Student: How can a small protein grip a site that mixes greasy patches, charged side chains and exposed strand backbone?

Tutor: It has to cover the nonpolar surface without stranding polar groups. Our target is the ribonuclease VapC from Actinomycetota. Every structure and binding effect here comes from computation, not experiment.

Student: These are the starting sequences, and all mutations are in the binder.

Target: MAVPLLVTSHPQHVAISQWAMGRRLGLSGHALAETYSVLTRLPGDARVDPADAVTLIDENFPEPLQLSADAAGGAHREFARRGVAGGATYDGLVALAAHEHGAVLVTRDARAKATYDAIGVNTEVLAGA

Starting minibinder: SIREEVISLLYELFGGLKGPAAAKLIERVKKSSDEELEEIKEILEDVLPKVHIVVVHPDNSSN

If L13M/F14Q/K18Q/V55A were the only difference from this design, would binding remain the same?

Tutor: No, it is predicted to fall sharply, and no reliable pose emerges. Originally, binder Phe14 nestles against target Leu39, Leu56 and Phe61, and binder Val55 against target Trp19 and Val106. Putting polar glutamine on that first greasy patch is a plausible cost, but the four mutations cannot be separated.

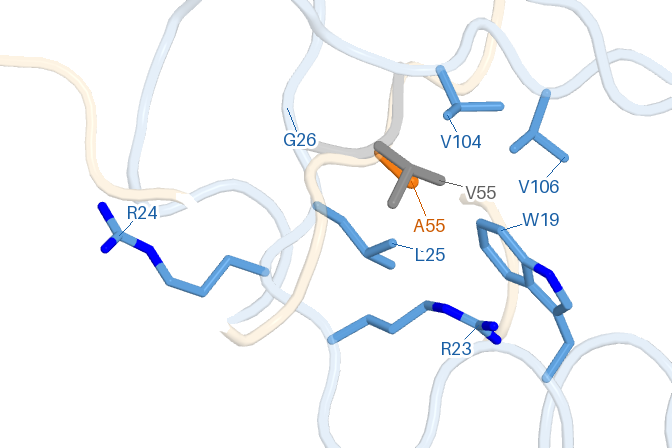
V55A near target Trp19, Val104 and Val106, with the old side chain gray, the new one orange and target residues blue. These views use one predicted model apiece and draw its polar contacts as dashes; the text follows the consensus of the predictions, so the two can differ.

Student: Would R28K/V51Q/I53H/P58I be preferred over the running best?

Tutor: No, the starting design is predicted to bind better. Binder Ile53 lies against target Leu25 and Phe61 and pairs its backbone with target Val106. Histidine loses that pairing and only grazes the surface, while binder Gln51 loosens the contact with target Ala31. Both positions may prefer nonpolar side chains.

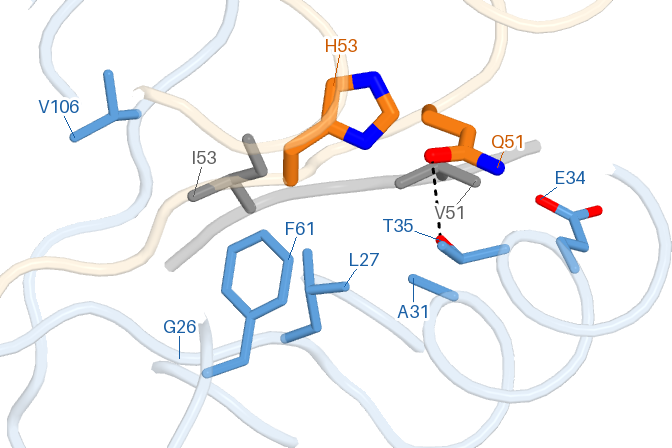
I53H and V51Q near target Ala31, Phe61 and Val106.

Student: So if I introduce E4D/H52P/I53M, does binding go down?

Tutor: No, predicted binding goes up, and this becomes the running best. Binder Met53 keeps the backbone pairing and reaches target Trp19, Phe61 and Val106. Binder Pro52 adds target Leu105 to the Val94 contact histidine made, while binder Asp4 only skims the target. Better nonpolar coverage is the likely gain.

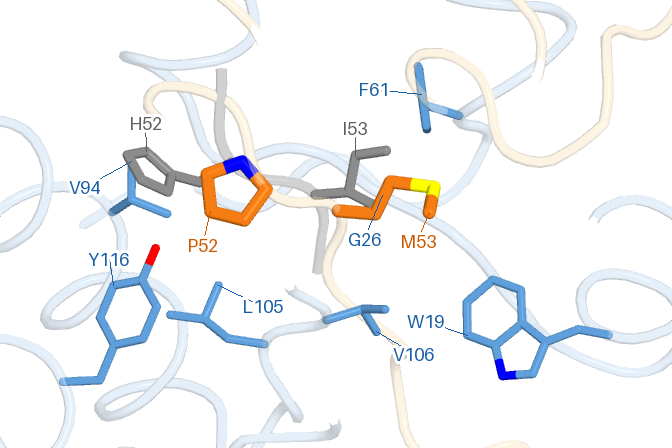
I53M and H52P near target Trp19, Phe61, Val94 and Leu105.

Student: Which direction does binding move with D4S/K18N/K30D/V51R?

Tutor: Downward, in the prediction. Binder Arg51 hydrogen-bonds to target Thr35, but nearby Met53 loses its packing against target Val106. Binder Asn18 also lacks the backbone hydrogen bond that Lys18 made to target Asn60. The new polar contact apparently does not repay those losses.

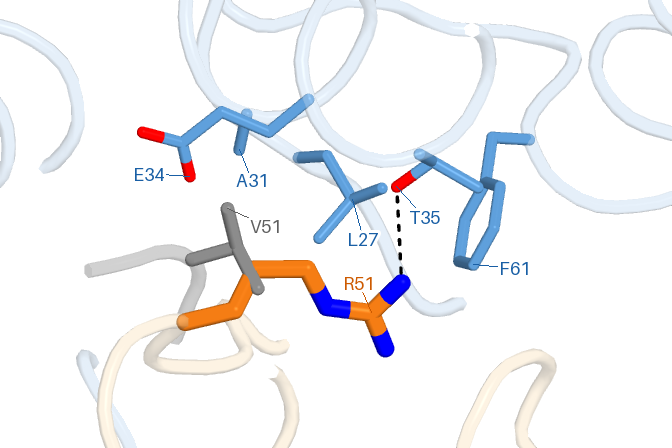
V51R near target Leu27, Ala31 and Thr35.

Student: What does E36D/P58N do to binding?

Tutor: Nothing notable; predicted binding holds steady. Binder Asp36, in the third helix, settles against target Pro43, which glutamate only brushed. Binder position 58 stays marginal with either residue. Neither mutation is kept.

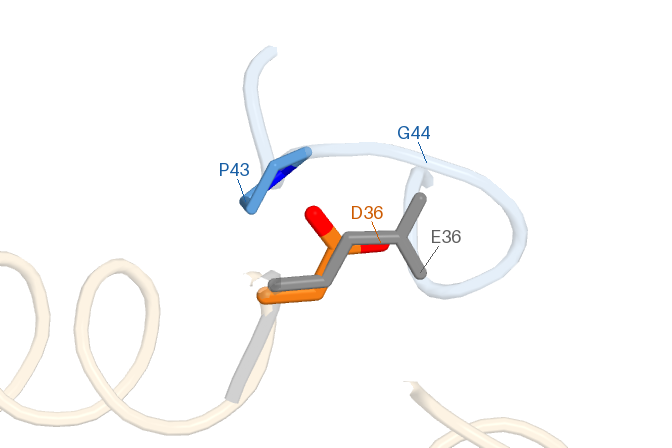
E36D near target Pro43 and Gly44.

Student: If V54I/V55A were the only difference from the running best, would binding remain the same?

Tutor: No, it is predicted to increase, and both are carried forward. In the binder's strand, Ile54 keeps its backbone bond to target Gly26 and its contact with Leu65, and now reaches target Val94, Ala97 and Ala98. The extra carbon seems to fill this hollow. Binder Ala55 gives up target Trp19 and Arg23 but still pairs with Val104, so V55A alone probably does not explain the first trial.

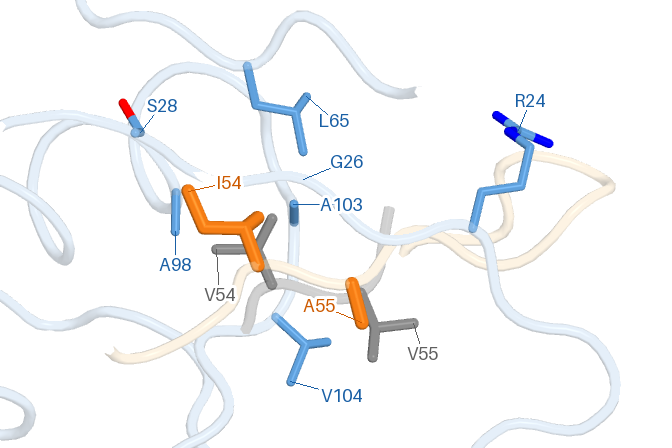
V54I and V55A near target Gly26, Leu65, Ala98 and Val104.

Student: Would L48N/A55G/V56Q be preferred over the running best?

Tutor: No, the running best is predicted to bind far better. Binder Asn48 abandons the packing leucine had on target Arg108. Binder Gln56 trades target Leu65 for Ala103 and a hydrogen bond to the His101 backbone. The strand pairing survives, but glycine's flexibility may make it costlier to hold.

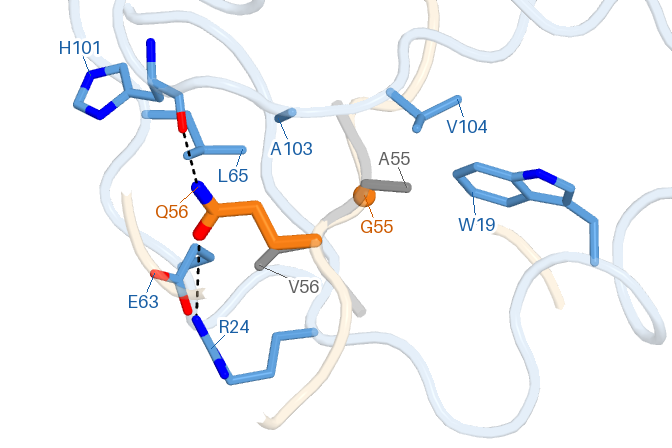
V56Q and A55G near target Leu65, His101, Ala103 and Val104.

Student: So if I introduce E5N/G19Y/V56W, does binding go down?

Tutor: Yes, it drops steeply in the model. Binder Trp56 spreads beyond target Leu65 to Arg24, Glu63 and His101, and binder Tyr19 rests on target Glu59 and Asn60. Yet binder Lys18 loses its bond to that Asn60, and binder Ile54 loses target Val94. The added bulk may displace existing contacts.

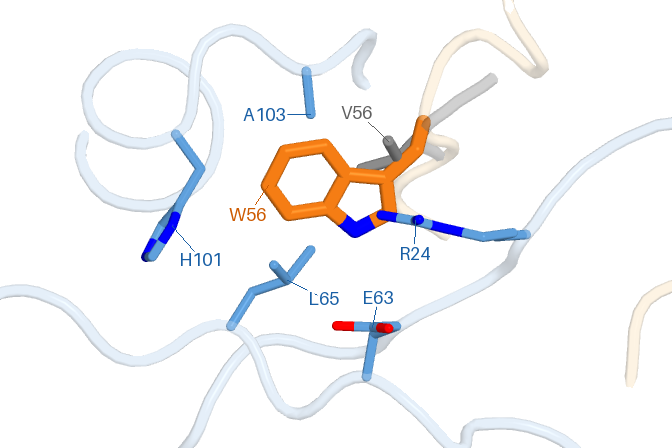
V56W near target Arg24, Glu63, Leu65 and His101.

Student: Which direction does binding move with S1I/F14W/I54Y?

Tutor: Far downward, by prediction. Binder Trp14 hydrogen-bonds to target Thr35 but gives up Leu39, Leu56 and Asn60. Binder Tyr54 touches more of the target than isoleucine, yet binder Pro49 and Val51 come away from target Asp109 and Ala31. Either larger ring could be shifting the fit.

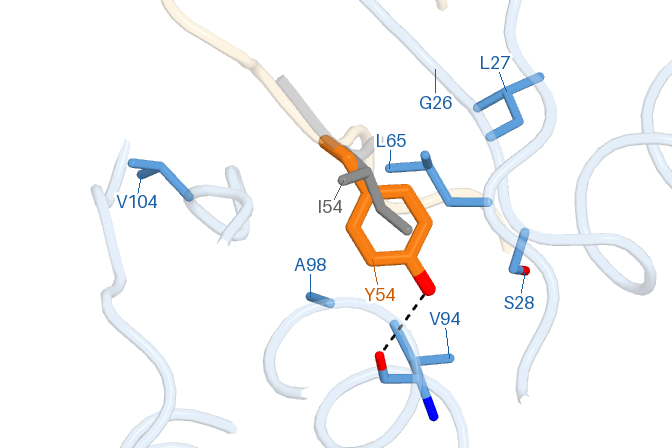
I54Y near target Gly26, Leu65, Val94 and Ala98.

Student: What does Y11A/K24H/E36Q/M53K do to binding?

Tutor: It weakens predicted binding. Binder His24 loses the salt bridge lysine made with target Asp52. Binder Lys53 keeps its backbone pairing but no longer packs on target Leu25 or Val106, and it brings a charge into greasy surroundings. Either could account for the decline.

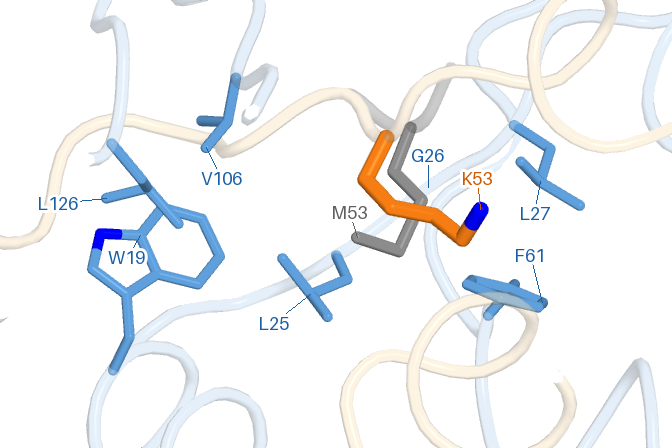
M53K near target Leu25, Leu27, Phe61 and Val106.

Student: If R28K/K50R were the only difference from the running best, would binding remain the same?

Tutor: Yes, it is predicted to stay about the same, so neither is kept. Binder Lys28 preserves arginine's contacts with target Asp45 and the Arg47 backbone. Binder Arg50 gains a salt bridge to target Glu34 but sits near target Arg41, so attraction and repulsion may cancel.

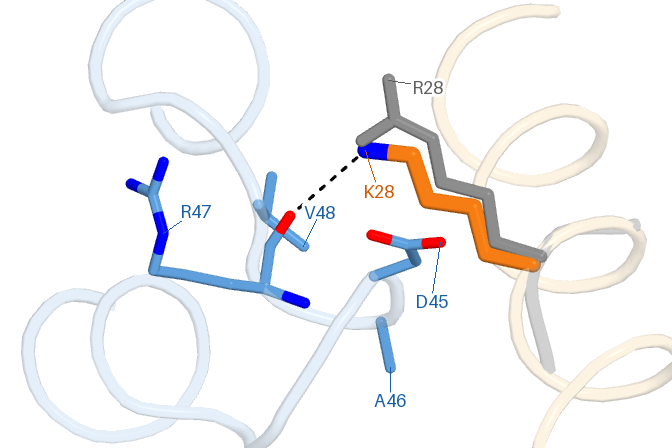
R28K near target Asp45, Ala46 and Arg47.

Student: Would S1Q/E39Q/H57E be preferred over the running best?

Tutor: No; neither is predicted to bind better, and the running best stands. Binder Glu57 forms a salt bridge with target Arg23 where histidine had no stable contact, while binder Gln39 eases off target Pro43. Salt bridges at an interface's edge often add little, because water competes for both charges.

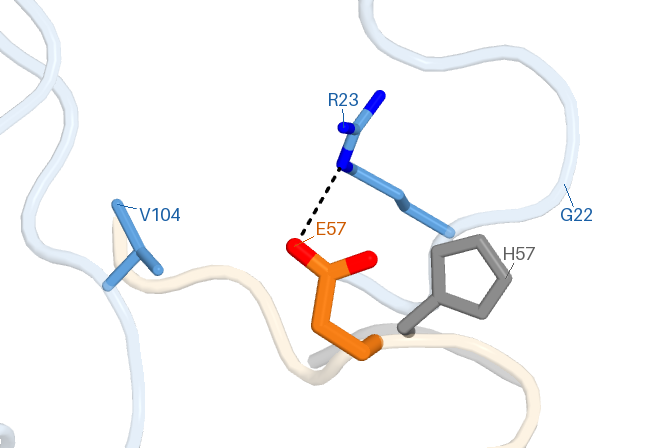
H57E near target Gly22, Arg23 and Val104.

Student: So if I introduce L13Y/H57T, does binding go down?

Tutor: Yes, the prediction is a drop. Binder Tyr13 packs against and hydrogen-bonds to target Thr35, which leucine only grazed, and binder Thr57 brushes target Arg23. Elsewhere some contacts form, while those to target Asp109 and Ala97 vanish. The contacts do not clearly explain this result.

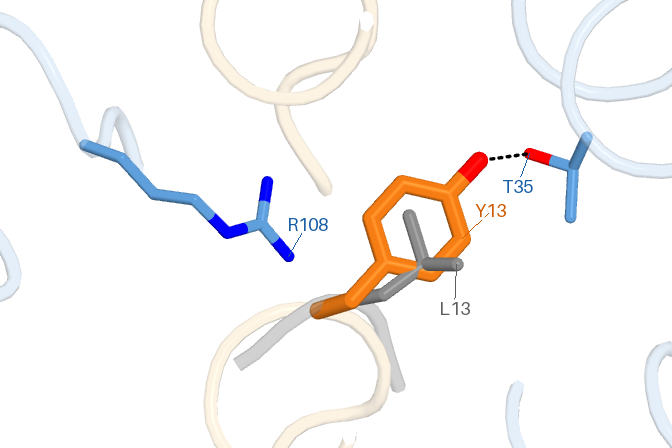
L13Y near target Thr35 and Arg108.

Student: Which direction does binding move with E12Q/A22G/E36D/K50R?

Tutor: Upward in the model, giving a new running best. Binder Gln12 stays on target Ile16 and swaps packing against Arg108 for a backbone hydrogen bond. Binder Asp36 meets target Pro43, and binder Arg50 bridges to target Glu34, now without the close approach to Arg41. E36D and K50R each appeared in neutral trials, so E12Q, A22G or the combination may be responsible.

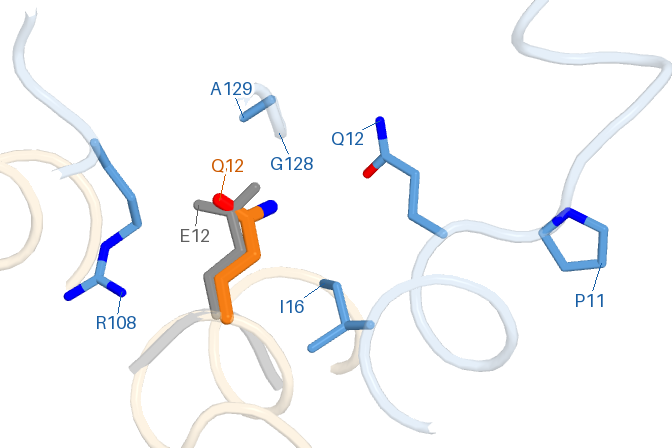
E12Q near target Ile16 and Arg108.

Student: What does K18M/I54R/P58S do to binding?

Tutor: It greatly weakens predicted binding. Binder Arg54 loses the backbone bond to target Gly26 and leaves the Leu65, Val94, Ala97 and Ala98 hollow for Leu27 and Leu105. A long, charged side chain probably cannot settle in that nonpolar space. Binder Met18 retains the bond to target Asn60, while binder Ser58 loses target Gly22.

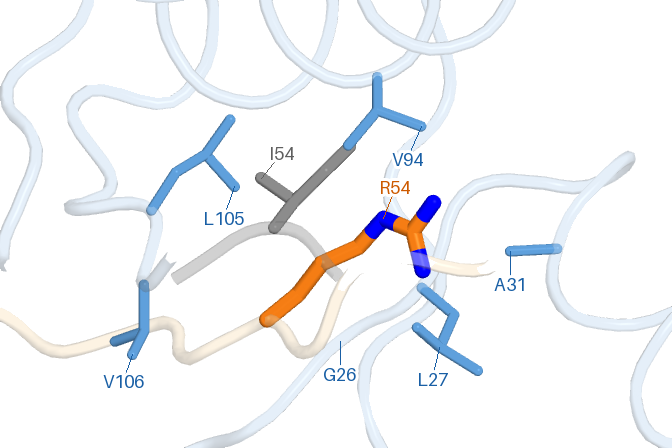
I54R near target Gly26, Leu27, Val94 and Leu105, with the old binder laid onto the new pose.

Student: If V51I/M53I/I54F/V56T were the only difference from the running best, would binding remain the same?

Tutor: No, a large decrease is predicted. Binder Phe54 covers the hollow and more, but binder Ile53 loses packing on target Trp19 and Val106, binder Thr56 leaves target Leu65, and binder Ile51 lacks valine's backbone bond to target Arg108. Shape seems to matter as well as greasiness.

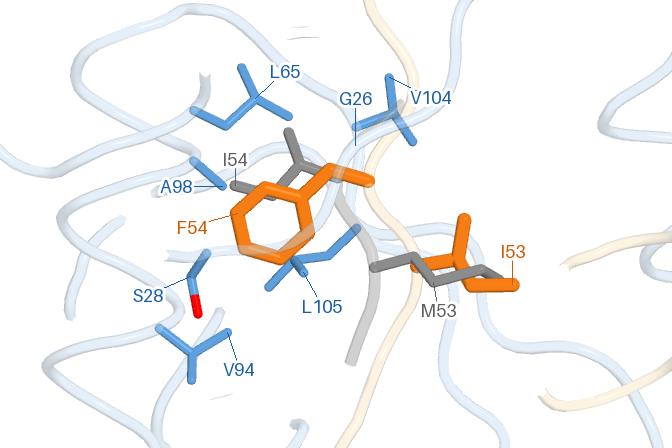
I54F and M53I near target Leu65, Val94, Ala98 and Leu105.

Student: Which design comes out best overall?

Tutor: The one combining E4D/H52P/I53M, V54I/V55A and E12Q/A22G/E36D/K50R. It has a confidently modelled interface and is predicted to bind far better than the start.

Final minibinder: SIRDEVISLLYQLFGGLKGPAGAKLIERVKKSSDEDLEEIKEILEDVLPRVPMIAVHPDNSSN

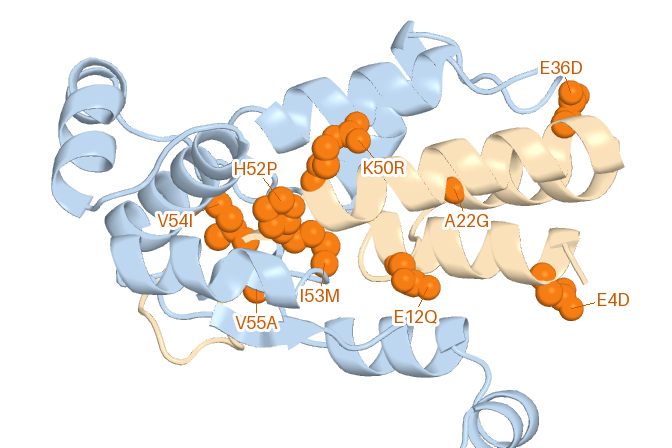
The whole final complex, with the target pale blue, the binder pale orange and side chains that differ from the start as orange spheres.

Student: So what does this target want from a binder?

Tutor: The predictions favor a strand at binder positions 53 to 56 whose backbone pairs with target Val106, Gly26, Val104 and Arg24. Its side chains do best when nonpolar and modest in size: flexible methionine at 53, isoleucine in the hollow at 54 and valine at 56, with alanine sufficient at 55. Valine at 51 and proline at 52 extend that surface.

From the binder's helices, they favor Phe14 against target Leu39, Leu56 and Phe61, and Leu48 against target Arg108. Lys24 and Arg50 supply complementary charges for target Asp52 and Glu34.

They argue against polar or charged residues at binder positions 51 and 53, arginine or aromatic rings at 54, and replacing Phe14 or Val56. Those mutations always came with others, so each warning is an inference. Extra contacts are not enough when they come at the cost of the existing fit.